Client: The target is a DUF6673 domain-containing protein: MSKVTINGVELELNLLDADVVEKFEELNQEIIKKIQDPKAYEGLSNADGMRYQCTCVNEYFDGLFGLGTASKVFPPNNDLGVRMEGFAQVSVLSGEAKSFMDNLTDKYGVGRVQNRQQRRFDEKKAGKNKRKNRNNFTAVNNG

The starting minibinder is: MSEESRQVRAARVARRATRPLVRELRRAARGGGEDDRERVAQLQLQITLASFIAWYRAVFLDDDQ

Backbone model:
């Protein structure tokens, strides 16, 4: 359903397919764990740390779009910048399933039912302003 | 307790720098609405990209974000 072009390669990301969604969710959690795990960098040089991160991106693309995808999208090297940029383009497209649902809702006139449920949810949330996160000294970075 | 190479320390720096986003992710995961699931995915992708940036800065640019 959704198409993305990354470094000149057109890829499909169909977030209306439950198997694709499951894989997307797994891969999103996995890549965070891998790149933030200090143990993964033990014994590595700075350059090997970059190679490890390139591998994490390659595996992410192959898992999400199919085996061999990273080899098509990225040059046969360990350029982390190209890979970070390619990853960022995937993140821009993650919201397209919602647009499809909104269009289907509008096209077939089902929005009144959904608005009733959403309204109830919003009323429940309205009473939570006063509590601060108890484990949080941070200023909120985005308002 | 760690010691280490810069890239090991940088992984901790990246984890620390993304903690506010992780807290937002946890709140979104509890919300249960369809908009909350989309926000969870967006936050995960932001955490990943921010981690790449923070790690590289900590290793090569002497930032300690």
């Amino acid at each position: 359903m959704s198409k993305v072009t990354i470094n000149g390669v057109e890829l499909e990301l169909n977030l209306l397919d439950a198997d694709v969604v499951e894989k997307f969710e797994e891969l999103n959690q996995e890549i965070i764990k891998k790149i933030q795990d200090p143990k993964a960098y033990e014994g590595l040089s700075n350059a090997d740390g970059m190679r490890y991160q390139c591998t994490c991106v390659n595996e992410y693309f192959d898992g999400l779009f199919g085996l061999g995808t990273a080899s098509k999208v990225f040059p046969p090297n360990n350029d982390l910048g190209v890979r970070m940029e390619g990853f960022a383009q995937v993140s821009v497209l993650s919201g397209e399933a919602k647009s499809f649902m909104d269009n289907l809702t509008d096209k077939y006139g089902v929005g009144r039912v959904q608005n009733r449920q959403q309204r109830r949810f919003d009323e429940k949330k309205a009473g939570k302003n006063k509590r601060k996160n108890r484990n949080n000294f941070t200023a909120v970075n985005n308002g | 307790m760690s010691e280490e190479s810069r890239q090991v320390r940088a992984a901790r720096v990246a984890r620390r720098a993304t903690r506010p986003l992780v807290r937002e992710l946890r709140r979104a995961a509890r919300g249960g609405g369809e908009d909350d699931r989309e926000r969870v995915a967006q936050l995960q992708l932001q955490i990943t990209l921010a981690s790449f940036i923070a790690w590289y800065r900590a290793v090569f640019l002497d930032d300690d974000q």

Consultant: The structures and binding changes discussed here are computed predictions, not measurements.

Client: What does Ala11Gly/Arg23Phe do to the binder's affinity?

Consultant: It sharply lowers predicted affinity. Ala11, in the binder's first helix, rests against target Gln36, Pro38 and Tyr41, which glycine only grazes. Binder Arg12 also loses target Pro38, while position 23 has no stable contact either way. Removing the methyl group may cost both packing and helix stability.

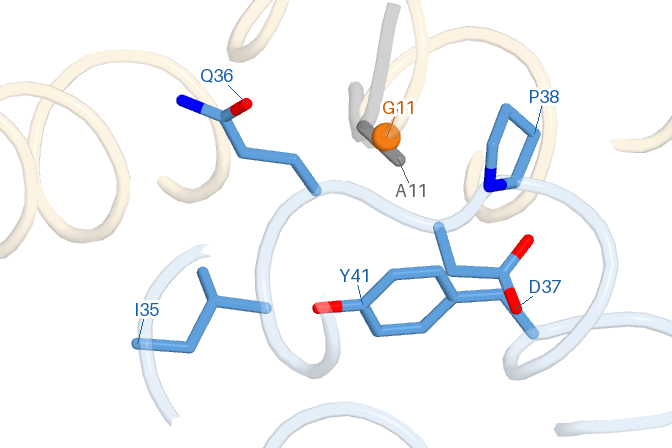
Ala11Gly near target Gln36, Pro38 and Tyr41, with the old side chain gray, the new orange and target residues blue. Each close-up shows one of several predicted models, with close polar atoms joined by dashes; some don't hold up in repeat predictions, and the text doesn't count them.

Client: Is the Leu45Tyr/Thr48Met variant a better binder than the baseline?

Consultant: No, it is predicted to be much poorer. Both second-helix positions keep their partners, with Tyr45 adding target Ala88 and Met48 adding target Ile32. However, binder Leu49 and Ser51 lose target Ala88 and Ile35, respectively, suggesting that the extra bulk displaces neighbors.

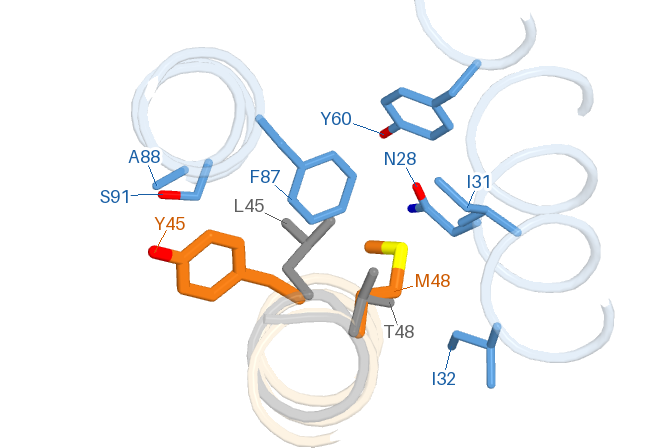
Leu45Tyr/Thr48Met with target Ile31, Ile32, Phe87 and Ala88.

Client: What's Leu45Phe/Leu49Ile likely to do to binding?

Consultant: Enhance it, the predictions say, so this becomes the baseline. Phe45 keeps leucine's contacts with target Phe87 and Ser91 and also reaches Phe24 and Val90. Ile49 retains target Ala88 and adds Phe87. Together they probably fill this hydrophobic patch more completely.

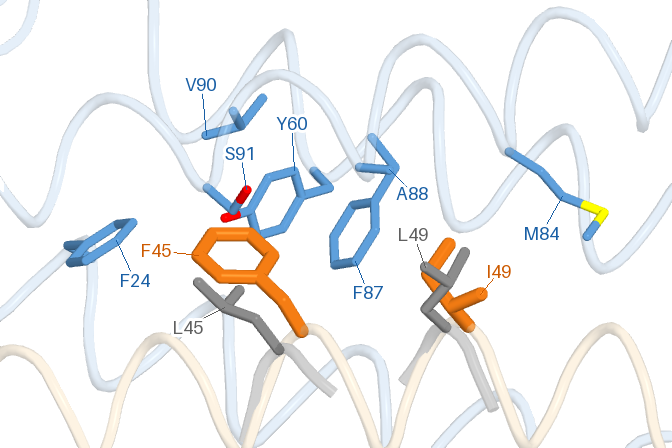
Leu45Phe/Leu49Ile with target Phe24, Phe87, Ala88 and Val90.

Client: Would Ala41Val/Thr48Glu hurt the binder's grip?

Consultant: Yes, modelled binding weakens greatly. Val41 keeps target Phe24 and adds Ser94, while Glu48 keeps target Ile31 and Phe87 and adds Met84. Burying a carboxylate among those nonpolar side chains probably costs more than the added contacts repay.

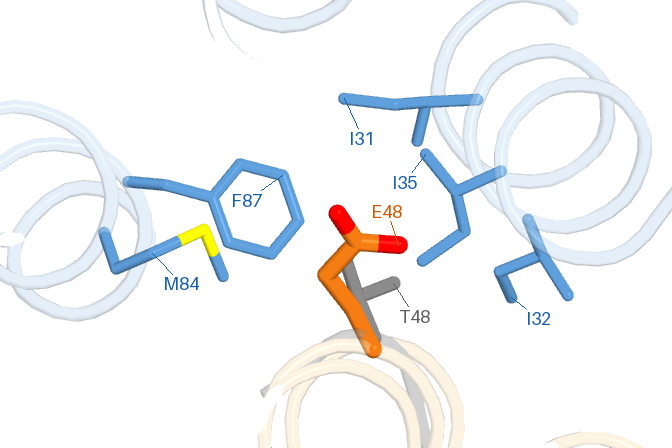
Thr48Glu among target Ile31, Met84 and Phe87.

Client: Does Arg15Lys/Thr18His tend to improve or spoil binding?

Consultant: It is predicted to spoil it badly. His18 preserves a hydrogen bond to target Gln36, but Lys15 loses arginine's bond to that residue's backbone. Binder Gln7, Val8 and Ser51 also shed contacts, hinting that the first helix sits differently.

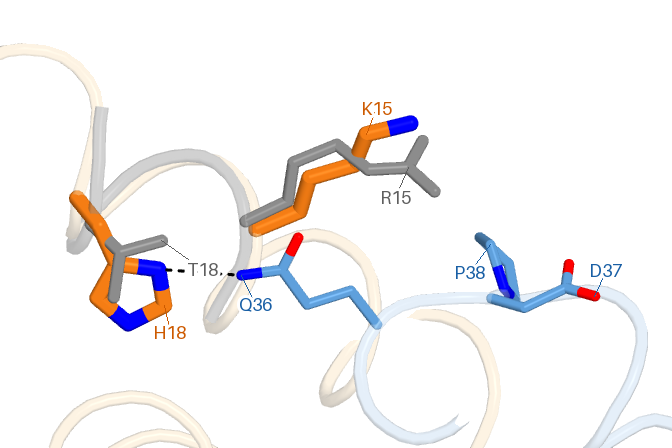
Arg15Lys/Thr18His beside target Gln36, Asp37 and Pro38.

Client: Could Gln42Ile/Phe45Tyr cost the binder some grip?

Consultant: Yes, the predicted grip loosens. Ile42 gives up glutamine's hydrogen bonds to target Ser94 and the Ser91 backbone. Tyr45 keeps the ring's contacts and gains a hydrogen bond to target Tyr60, which may not repay stripping water from its hydroxyl.

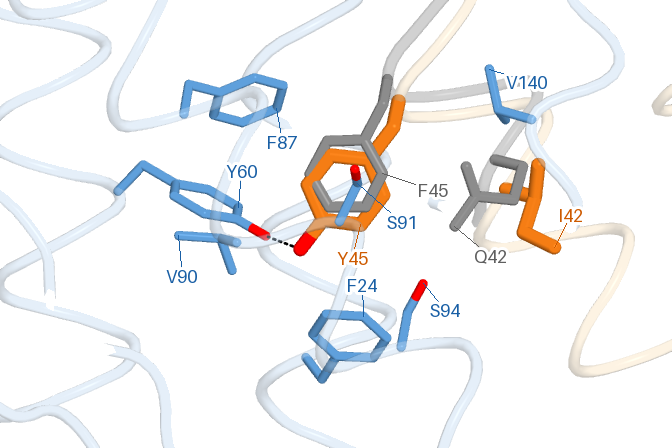
Gln42Ile/Phe45Tyr with target Tyr60, Phe87, Ser91 and Ser94.

Client: What does Arg15Glu/Phe45Leu do to affinity?

Consultant: It lowers computed affinity. Glu15 still touches target Gln36 but lacks arginine's hydrogen-bond donors, and the backbone bond disappears. Returning to Leu45 surrenders target Phe24 and Val90. Either loss could contribute.

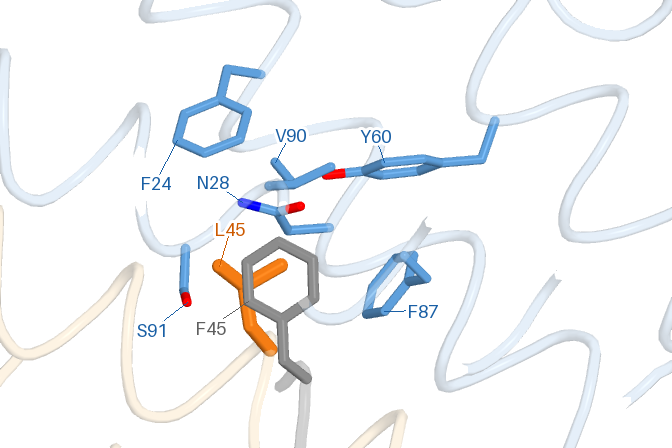
Phe45Leu with target Phe24, Phe87, Val90 and Ser91.

Client: Does Arg37Gln/Gln42Lys bind better than the baseline?

Consultant: No, they are predicted to be on par, and the baseline stays. Binder position 37 only skims the target with either side chain. Lys42 loses the bonds to target Ser91 and Ser94, suggesting that these are dispensable.

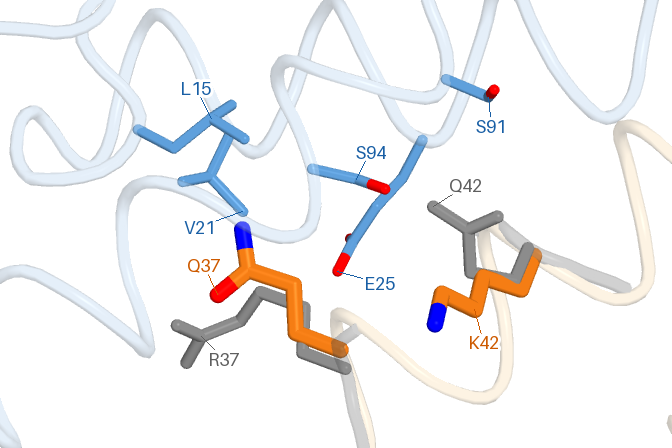
Arg37Gln/Gln42Lys near target Val21, Glu25, Ser91 and Ser94.

Client: What's Arg37Met/Phe45Thr likely to do?

Consultant: Likely nothing to predicted binding, so it isn't kept. Thr45 loses target Phe24 and Val90, while Met37 settles against target Val21, which arginine only brushes. That nonpolar contact may offset the loss, or the ring may matter less than it seems.

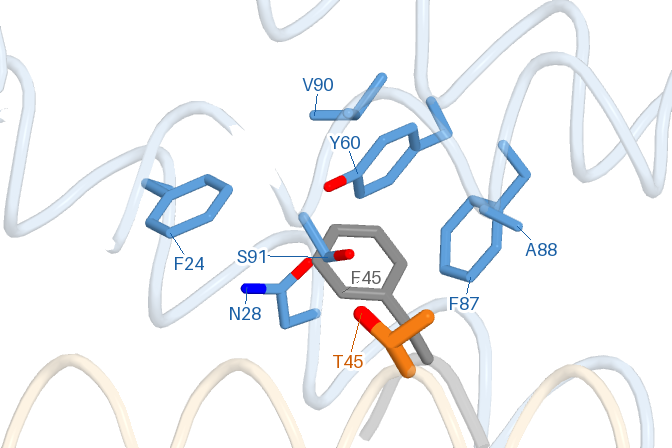
Phe45Thr with target Phe24, Phe87, Val90 and Ser91.

Client: Would Thr48Tyr/Ser51Tyr hurt the grip?

Consultant: Yes, it is expected to weaken binding severely. Tyr48 adds target Ile35, Val57 and Met84, plus a hydrogen bond to Gln53. Tyr51 trades serine's bond to target Gln36 for bonds to Tyr41 and the Ile35 backbone. Meanwhile, binder Arg15 loses its backbone bond and Val8 loses target Tyr41, so the rings may wedge the interface out of position.

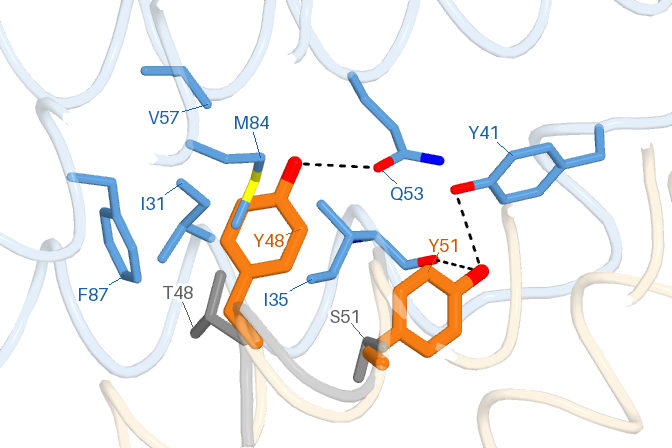
Thr48Tyr/Ser51Tyr with target Ile35, Tyr41, Gln53 and Met84.

Client: Does Thr18Asn/Thr48Phe improve or spoil binding?

Consultant: It spoils predicted binding by a wide margin. In the baseline, Thr18 bonds to target Gln36, and Thr48 meets target Ile31 and Phe87. The variant cannot be placed reliably on the target, so its contacts offer no explanation.

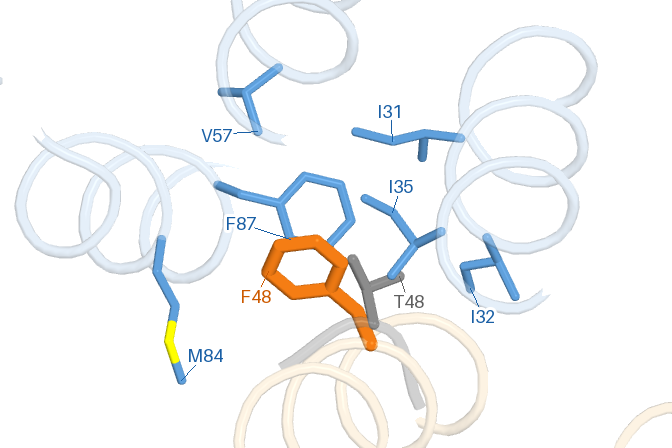
Thr48Phe with target Ile31, Ile35, Met84 and Phe87.

Client: Could Glu38Gln/Ile53Val cost some grip?

Consultant: No, the modelled grip stays about the same, and the baseline stands. Binder position 38 shifts from target Ser94 to Lys98, and position 53 only grazes target Met84 either way. Both look like mild changes at the interface's edge.

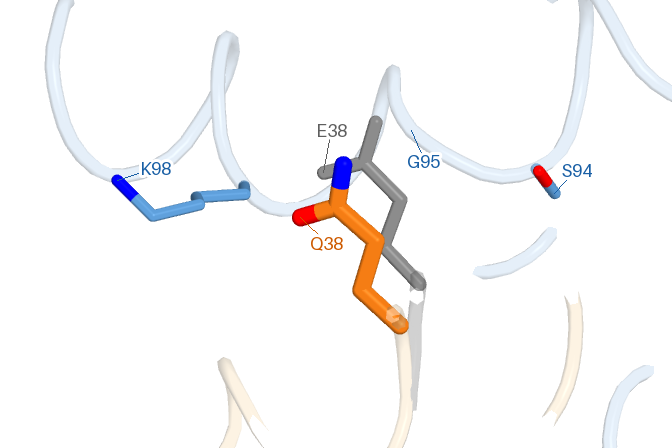
Glu38Gln near target Ser94, Gly95 and Lys98.

Client: What does Glu4Pro/Phe52Met do to affinity?

Consultant: It raises predicted affinity, giving a new baseline. Pro4, in a binder loop, drops glutamate's contacts with target Glu42 and Gly43. Met52 keeps target Ile35, Gln53, Leu80 and Met84 but loses Val57. Binder Arg15 gains target Pro38 and binder Ile53 gains target Met84, though Ser51 loses target Ile35. Flexible methionine may let the helices settle, or removing Glu4 may relieve repulsion from target Glu42; neither is isolated.

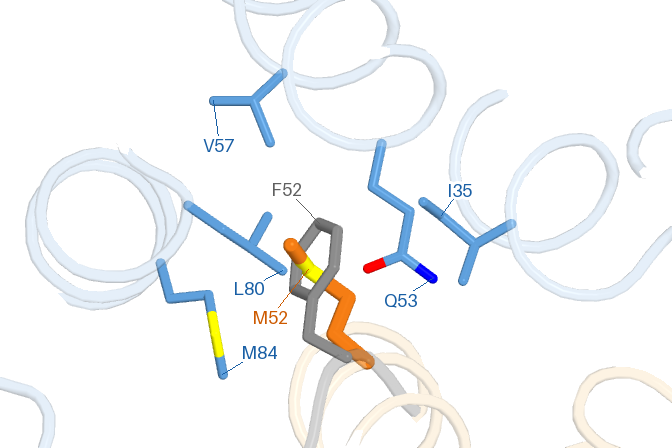
Phe52Met among target Ile35, Gln53, Val57, Leu80 and Met84.

Client: Is Val8Gln/Ala50Arg a better binder than that baseline?

Consultant: No, the predictions put them level, so neither substitution is kept. Gln8 retains target Pro38, Tyr41 and Glu42 and adds a hydrogen bond to the Pro38 backbone. Binder Arg15 loses that proline, perhaps cancelling the gain. Position 50 has no lasting contact either way.

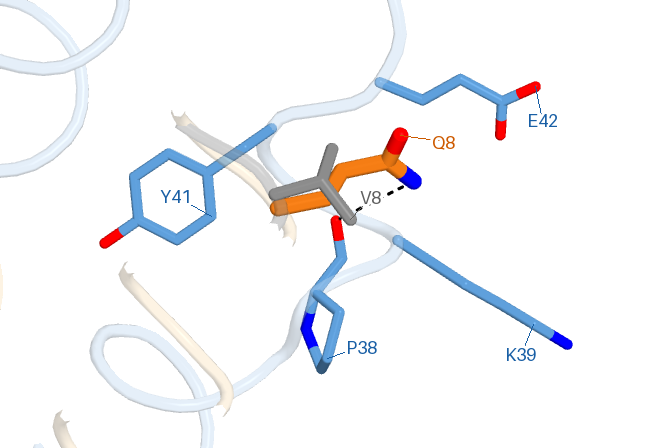
Val8Gln beside target Pro38, Tyr41 and Glu42.

Client: What's Glu34Leu/Gln44Glu likely to do to binding?

Consultant: Little is expected to change, and the baseline holds. Leu34 loses only a glancing contact with target Lys98. Glu44, shaped much like glutamine, still lies against target Asn28 and Ile32, where its charge seems tolerated.

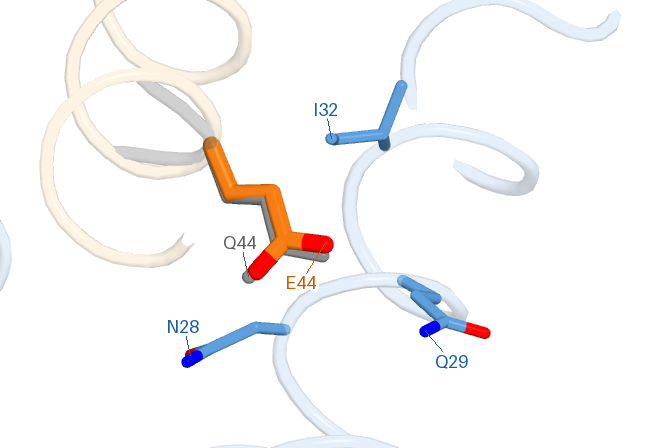
Gln44Glu near target Asn28 and Ile32, with the old binder overlaid on the new pose.

Client: Would Gln42Glu/Phe60Tyr hurt the grip?

Consultant: Yes, predicted binding weakens. Tyr60 keeps target Asn46 and Met50, Glu42 loses the bonds to target Ser91 and Ser94, and binder Glu38 loses target Gly95. The Lys42 variant tolerates losing those bonds, so the negative charge or the new hydroxyl may be responsible.

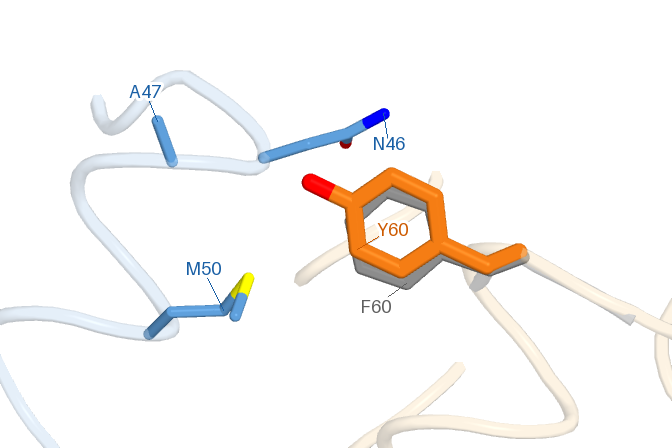
Phe60Tyr beside target Asn46, Ala47 and Met50.

Client: Which design is best overall?

Consultant: Glu4Pro/Leu45Phe/Leu49Ile/Phe52Met, predicted to bind far better than the start, with a confidently modelled interface: MSEPSRQVRAARVARRATRPLVRELRRAARGGGEDDRERVAQLQFQITIASMIAWYRAVFLDDDQ

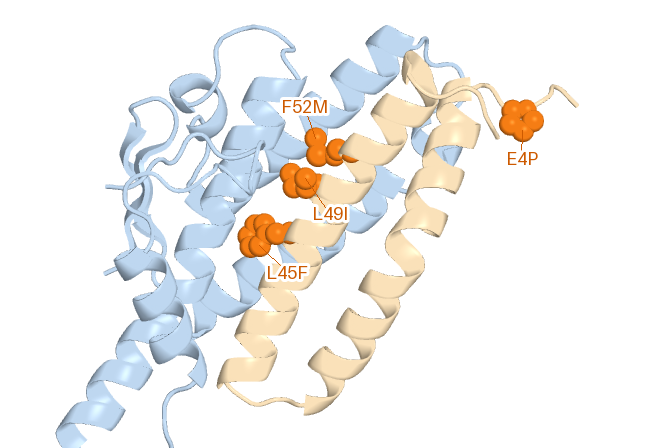
The final complex, with the target pale blue, the binder pale orange and substituted side chains as orange spheres.

Client: What does this target want from a binder?

Consultant: The predictions favor a second helix with well-fitted nonpolar side chains: Phe45 and Ile49 around target Phe87, and Met52 against target Ile35, Leu80 and Met84, paired with Pro4 in the loop. Binder Trp55, Tyr56 and Phe60 surround target Met50. On the first helix, they favor small Ala11 against target Pro38 and Tyr41, with Arg15 and Thr18 hydrogen-bonding to target Gln36.

They also favor keeping binder Thr48 small and uncharged: every variant with a larger residue there fares far worse, though each carries another substitution. Binder positions 34, 37, 38 and 50 appear tolerant. What the predictions seem to disfavor is glycine in the helix, buried charge, and bulk that gains contacts at its neighbors' expense.